Student: The target is a response regulator receiver from Salinispora tropica: MAPVTIRVLIAHDQDVVRRGVRRILESQADMEVVGEAADGVAALDLAGQLRPDVLLVDIRVPKTDGREVTAGLAGRAHPIRYAWL
The starting binder is a nanobody: QVQLQESGGGLVQPGGSLRLSCAASGSFSDFLITGWYRQDPGKGRELVALIRYNGKTEYAGSVKGRFTISRDNAKNTVYLEMSSLKPEDTAVYYCNAVFTDDDGLSKLFWGQGTQVTVSS

Modelled complex:
């Protein structure tokens, strides 16, 4: 079975955290980082366009807290799961 | 600043073909994903096709087998080859692209749109 690549969007306001998370994810053969966002508004906008499988989000992202980001994911035609950083 | 320029739209008869182009210019590192969307008046934008940085593609079910997305990296241009066009393909077609800036952040840009009209 060909590996299914899990497509991940990272949302965190700190460069160092995003770079660290990206490196960890990219060490896994079944994961791909499809983008990075620094705030919740950008995260939701990019999620619609990049269509990730998973949004890795910090609850304290600027402009929109992480709970509002996860609520904005609900009911979409393309389901996106989330996980907390 | 990145700029996207669409071209290739127009009026075509049912069964006809068109080739849309989306040329990217400006200061950017690498693009992550580019795609074509379409929109009828008063409706949301519908995904038509995507092409990722690794060349993998995705199509809406309604266009699969009729449309082909491709990319020329040397020209920073993405194409949508549309064949067997139907009246329901009539829409404004937008390209978009996501690029990585110098801080590693993803930035989304849209073109202005190009009209495709399929009618006799």
């Amino acid at each position: 079975m060909a590996p299914v690549t899990i497509r991940v969007l990272i949302a965190h306001d700190q460069d160092v955290v995003r770079r660290g998370v990206r490196r960890i994810l990219e060490s896994q053969a079944d994961m791909e980082v499809v983008g990075e966002a620094a705030d919740g508004v950008a995260a939701l906008d990019l999620a619609g366009q990049l269509r990730p499988d998973v949004l890795l989000v910090d609850i304290r992202v600027p402009k929109t807290d992480g709970r509002e980001v996860t609520a904005g994911l609900a009911g979409r035609a393309h389901p996106i799961r989330y996980a907390w950083l | 600043q990145v700029q996207l320029q669409e071209s290739g739209g127009g009026l075509v008869q049912p069964g006809g073909s068109l080739r849309l182009s989306c040329a990217a210019s400006g200061s950017f590192s690498d693009f992550l994903i580019t795609g074509w969307y379409r929109q009828d008046p008063g409706k949301g934008r519908e995904l038509v096709a995507l092409i990722r940085y690794n060349g993998k593609t995705e199509y809406a079910g309604s266009v699969k087998g009729r449309f082909t997305i491709s990319r020329d990296n040397a020209k920073n241009t993405v194409y949508l080859e549309m064949s067997s066009l139907k009246p329901e393909d009539t829409a404004v077609y937008y390209c978009n692209a996501v690029f990585t800036d110098d801080d590693g952040l993803s930035k989304l840009f849209w073109g202005q749109g190009t009209q495709v009209t399929v009618s006799s």
Where do they meet?

Tutor: Mainly along the target's Glu36 to Ala38, helix residues Arg18, Leu46, Gln49 and Leu50, and loop residue Arg51. Numbering runs sequentially along each chain, without an antibody scheme. In the binder's CDR3 loop, Ser106 pairs backbone to backbone with target Glu36, and Leu105 rests against target Arg18, Ala37 and Ala38. Several binder residues surround target Gln49, while Glu58 in CDR2 forms a salt bridge with target Arg51. All structures and binding effects here are computed, not measured.

Student: What does L50I/L105A/S106T do?

Tutor: It is predicted to impair binding, and no reliable pose emerges. Alanine shortens the binder side chain that covers target Ala37 and Ala38, while threonine adds a branch beside the backbone pairing with target Glu36. Either could hurt, as could the CDR2 swap.

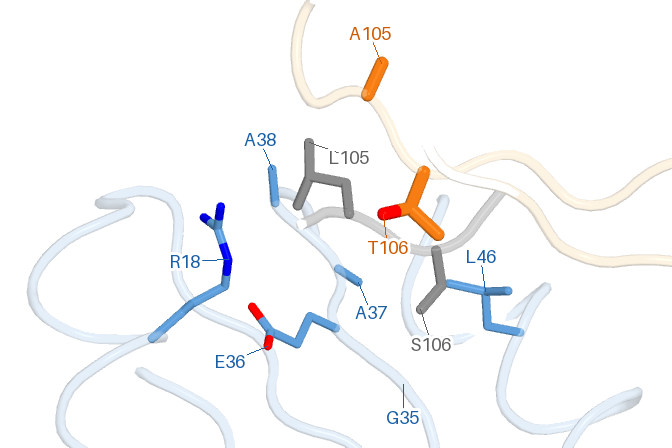
S106T and L105A are overlaid on the earlier pose near target Arg18, Glu36 and Leu46, with old side chains gray, new ones orange and target residues blue. Throughout, dashed lines are the polar contacts of just the one model drawn; the discussion ignores those that don't recur across predictions.

Student: And S29F/R52Y/Y53S?

Tutor: This candidate is less likely to bind, by the model. Replacing binder Arg52 removes a positive charge near target Arg7, and the other two positions have no steady contacts to lose. With no dependable new pose, the contacts don't explain the result.

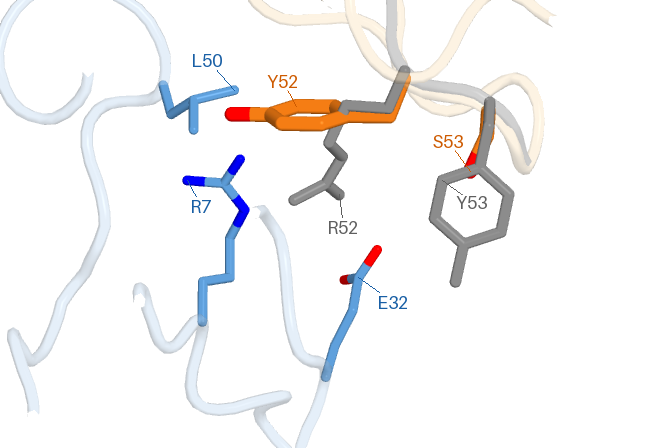
R52Y and Y53S are laid onto the earlier pose beside target Arg7, Glu32 and Leu50.

Student: How about L32V/G104Y/L105N?

Tutor: The modelled interaction gets weaker, and the placement is uncertain. Binder Leu32 and Gly104 only graze the target, but Leu105 packs against it. Polar asparagine may suit that patch poorly, or losing glycine may restrict CDR3.

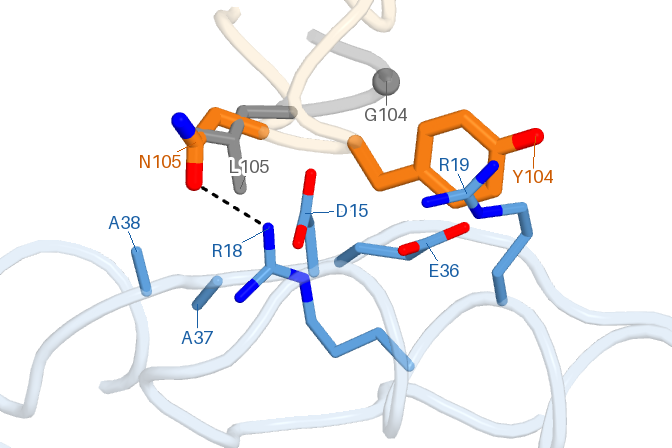
L105N and G104Y appear with target Arg18, Glu36, Ala37 and Ala38.

Student: What happens with S29F/T100S/D103R?

Tutor: It is predicted to improve binding and becomes the best design so far. In CDR3, Asp103 hardly reaches target Asp15 and Arg18. Arginine packs against Asp15, forms a salt bridge with it, and hydrogen-bonds through its backbone to Arg18, despite their like charges. That plausibly helps, though the other swaps, which make no steady contacts, could act indirectly.

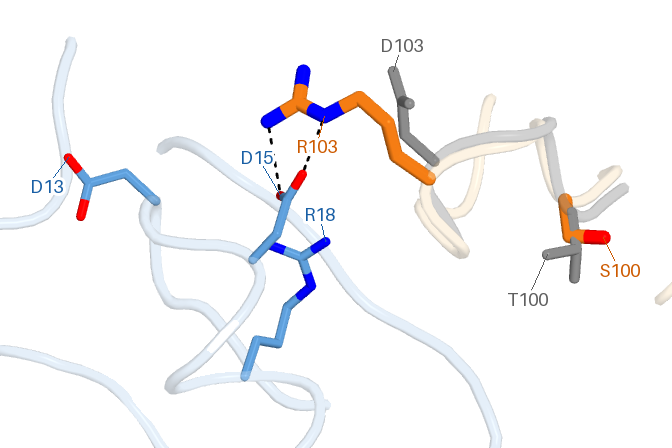
D103R and T100S are shown with target Asp13, Asp15 and Arg18.

Student: From there, what does R52K/L108G do?

Tutor: It is predicted to be strongly deleterious, with no trustworthy pose. Lysine keeps the positive charge near target Arg7. Glycine removes the side chain lying against target Asp45 and Gln49, and may also loosen CDR3.

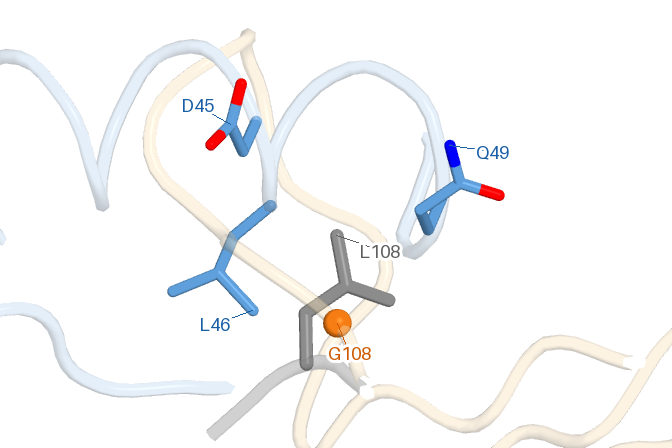
L108G is overlaid on the earlier pose near target Asp45, Leu46 and Gln49.

Student: And E58Y/V98F?

Tutor: The modelled interaction gets much weaker, and its geometry is unclear. Tyrosine cannot keep binder Glu58's salt bridge to target Arg51, and phenylalanine may be too large where Val98 meets target Leu46 and Leu50.

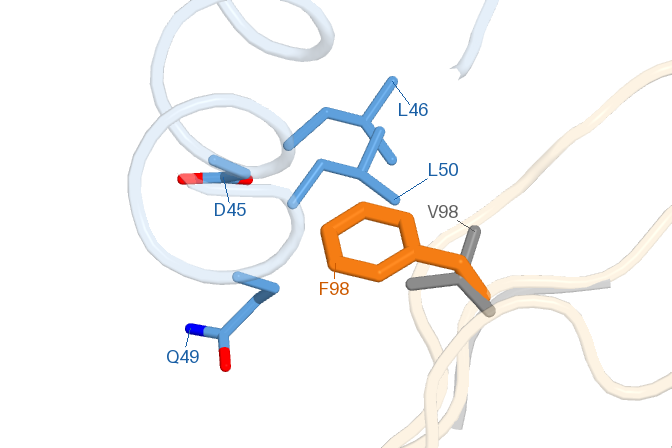
V98F is placed on the earlier pose beside target Leu46, Gln49 and Leu50.

Student: What about L50S/S106K?

Tutor: By the model, it is far less likely to bind, and it has no convincing placement. Binder Leu50 only brushes target Arg51, whereas Ser106 hydrogen-bonds to the backbone of target Glu36 and sits against target Leu46. A long, charged lysine probably fits that close pairing poorly.

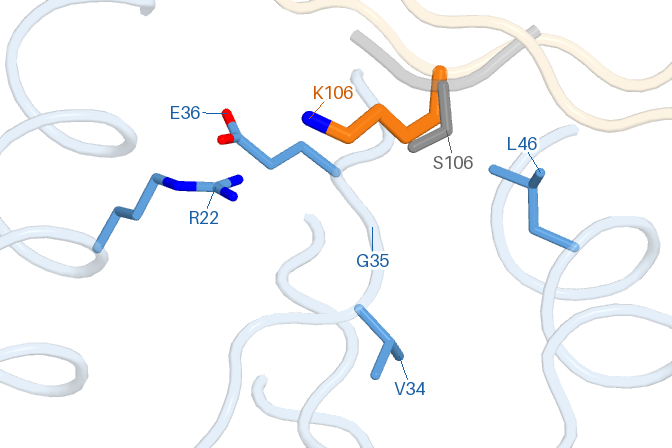
S106K is superimposed on the earlier pose near target Gly35, Glu36 and Leu46.

Student: How does R52Y/R103H/S106K fare?

Tutor: It is predicted to impair binding severely, again without a reliable pose. Histidine is unlikely to preserve binder Arg103's salt bridge to target Asp15. Lysine at binder position 106 recurs, which adds suspicion without isolating its effect.

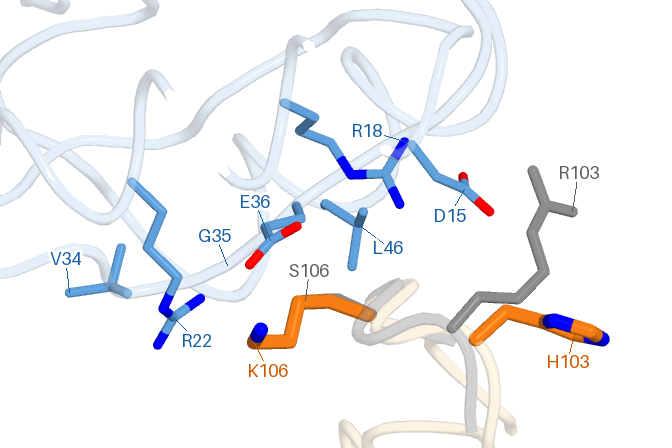
S106K and R103H are laid onto the earlier pose with target Asp15, Arg18, Glu36 and Leu46.

Student: What about R52Y/L108S?

Tutor: The modelled interaction gets stronger, so both swaps carry forward. Binder Tyr52 lightly touches target Arg7 and Arg51 without arginine's repelling charge. Binder Ser108 trades leucine's packing for a hydrogen bond to target Gln49. The neighbors adjust: binder Tyr37 and Asn96 lose their hydrogen bonds to that glutamine, and Val98 packs against it instead of target Leu46. R52Y also appears in two losing candidates, so its companions evidently matter.

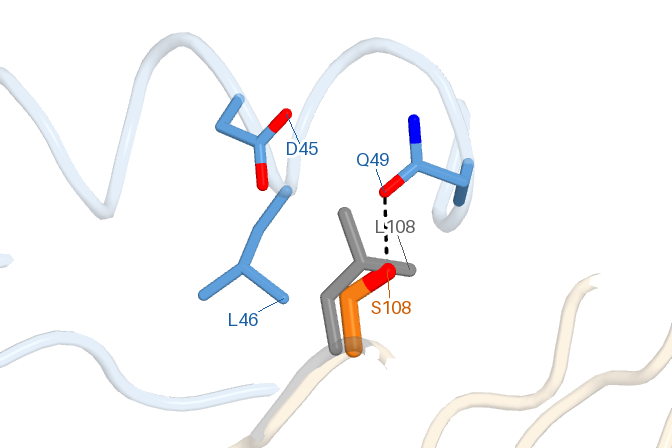
L108S is shown beside target Asp45, Leu46 and Gln49.

Student: And Y53S/T57L/R103D?

Tutor: It is predicted to be roughly neutral and is not kept. Binder position 53 loses a hydrogen bond to target Glu32, Leu57 makes no steady contact, and Asp103 puts a like charge by target Asp15 in place of the salt bridge. New packing of binder Ile33 on target Leu50 and binder Tyr52 on target Arg7 may compensate. That salt bridge therefore seems dispensable.

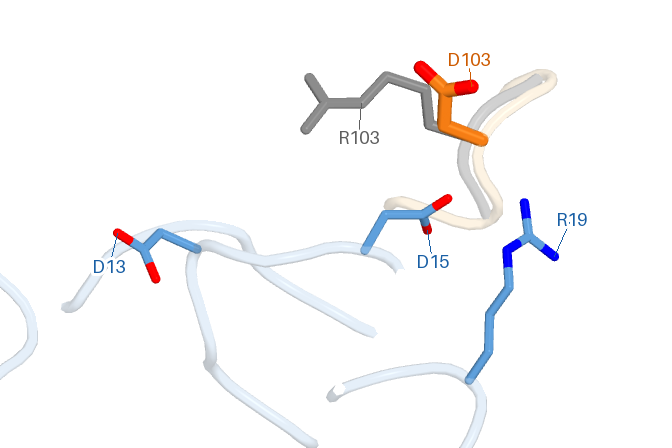
R103D appears with target Asp13, Asp15 and Arg19.

Student: What does Y52F/G104H/L105W do?

Tutor: Binding becomes far less likely, by the model, and no clear pose results. Tryptophan may overfill binder Leu105's place against target Arg18 and Glu36 to Ala38. Losing the adjacent glycine's flexibility or binder Tyr52's hydroxyl could also contribute.

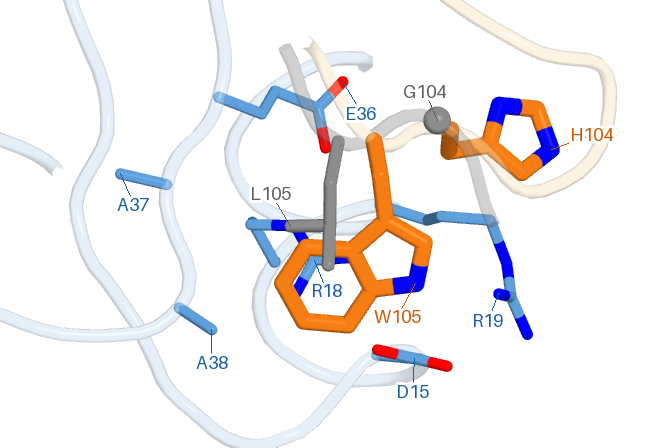
L105W and G104H are overlaid on the earlier pose near target Arg18, Glu36, Ala37 and Ala38.

Student: How about F28D/I33T/T57L?

Tutor: This set is predicted to be beneficial and gives the best design so far. In CDR1, Ile33 simply packs against target Gln49. Threonine keeps that contact, adds a hydrogen bond to the glutamine's backbone and reaches target Leu50, so a small polar side chain seems well suited. Elsewhere, binder Tyr37 bonds to target Gly48's backbone, and binder Leu47 and Tyr52 pack against target Arg51 and Arg7 respectively, although Tyr53 loses its bond to target Glu32. The other two swaps make no steady contacts but may share the credit.

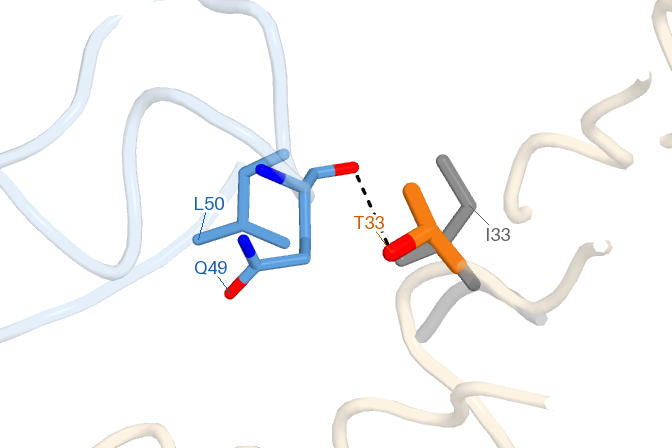
I33T is shown with target Gln49 and Leu50.

Student: What happens with Y52F/S106D/S108Y?

Tutor: It is predicted to be highly deleterious, leaving the pose unresolved. Each swap alters a hydrogen-bonding binder residue: Tyr52 now bonds to target Arg51, Ser106 to target Glu36, and Ser108 to target Gln49. Aspartate may also be repelled by that glutamate.

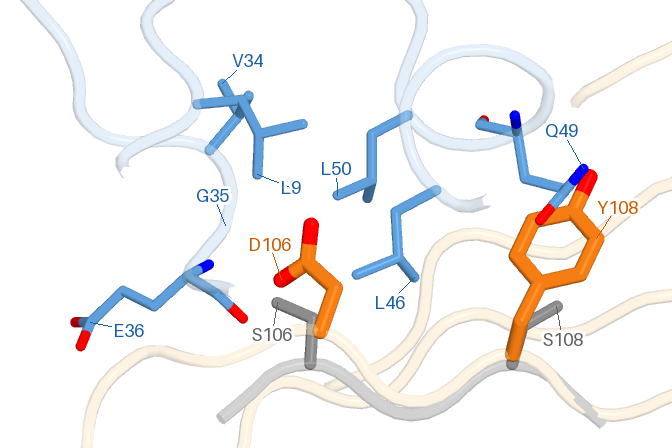
S106D and S108Y are placed on the earlier pose beside target Glu36, Leu46 and Gln49.

Student: And F29S/T33A/R103D?

Tutor: The modelled interaction weakens sharply, with no dependable placement. Alanine lacks the hydroxyl that binder Thr33 can offer target Gln49's backbone. Binder Phe29 has no steady contact, and Arg103 by now keeps only its backbone bond to target Arg18. Since R103D also occurs in a neutral candidate, T33A is a reasonable suspect, though unproven.

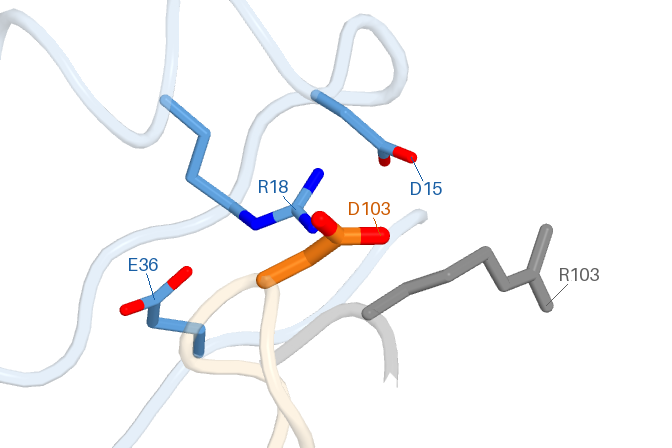
R103D is laid onto the earlier pose near target Asp15, Arg18 and Glu36.

Student: What about L105T/S108N?

Tutor: The pair is predicted to impair binding greatly, and the new contacts are uncertain. Threonine offers less nonpolar surface than binder Leu105 to target Ala37 and Ala38. Asparagine can hydrogen-bond, but may not meet target Gln49 as the shorter serine does.

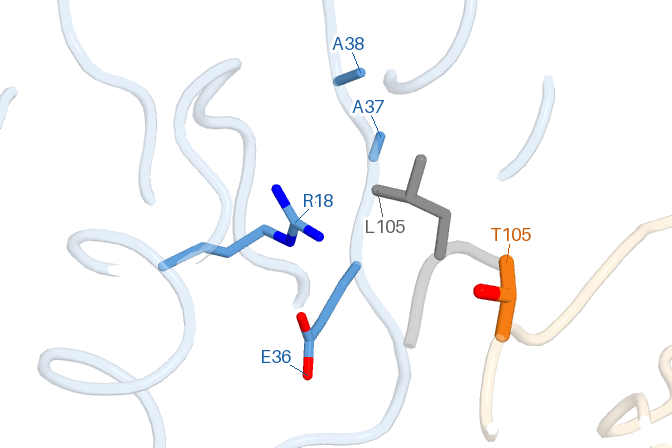
L105T is superimposed on the earlier pose with target Arg18, Glu36, Ala37 and Ala38.

Student: How does L50P/E58D/S108R fare?

Tutor: It is much less likely to bind, by the model, and lacks a credible pose. Binder Leu50 now packs against target Arg51, which also pairs with binder Glu58. Proline could distort the backbone, aspartate may be too short for the salt bridge, and the new arginine may crowd target Gln49.

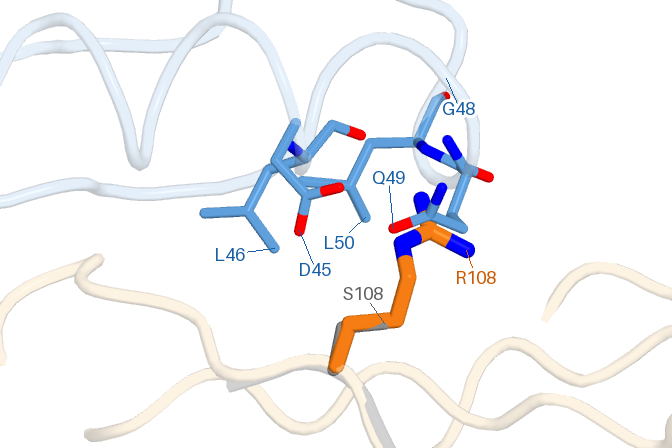
S108R is overlaid on the earlier pose near target Asp45, Leu46 and Gln49.

Student: And L50F/G104D?

Tutor: The modelled interaction gets far weaker, with no settled geometry. Phenylalanine may be too bulky where binder Leu50 meets target Arg51. Aspartate replaces a flexible glycine that skims target Glu36, possibly adding both strain and repulsion.

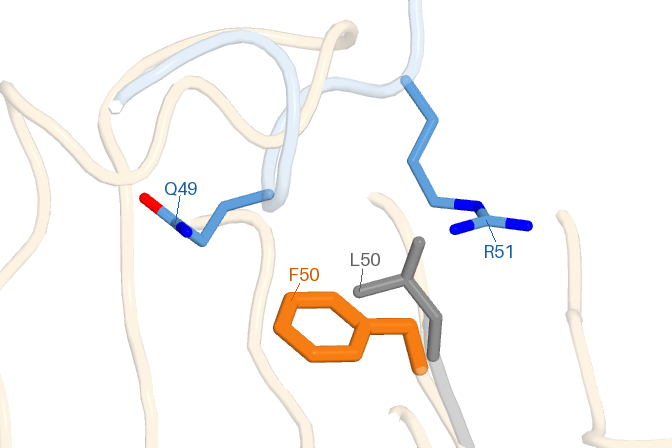
L50F is placed on the earlier pose beside target Gln49 and Arg51.

Student: Which design is best overall?

Tutor: The one carrying F28D/S29F/I33T/R52Y/T57L/T100S/D103R/L108S. By the model, it is far more likely to bind than the start, although its interface is predicted with only moderate confidence. Its sequence is: QVQLQESGGGLVQPGGSLRLSCAASGSDFDFLTTGWYRQDPGKGRELVALIYYNGKLEYAGSVKGRFTISRDNAKNTVYLEMSSLKPEDTAVYYCNAVFSDDRGLSKSFWGQGTQVTVSS

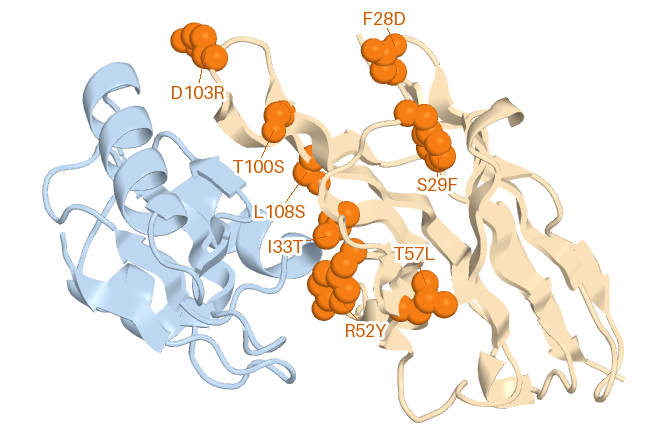
The whole final complex shows the target in pale blue and the binder in pale orange, with side chains that differ from the start as orange spheres.

Student: So what does this target want from a binder?

Tutor: The predictions favor three contact areas. Along target Glu36 to Ala38, they favor a medium-sized hydrophobic residue, binder Leu105, beside a small hydrogen-bonding Ser106, with Gly104 retained. Around target Gln49 and Leu50, they favor small hydroxyl side chains, binder Thr33 and Ser108, supported by packing from Leu32, Asn96, Val98 and Trp110. At target Arg51, they favor the charge and reach of binder Glu58, packing from binder Leu47 and Leu50, and an uncharged Tyr52 that also lies against target Arg7. Binder Arg103 ends up bonding through its backbone, so its charge looks less important.

They disfavor candidates that replace binder Leu105, put a charge at 106, alter Leu50 or Glu58, or enlarge Val98. Because every swap comes with others, these are inferences from combinations, best supported where the pattern repeats, as at binder positions 105 and 106.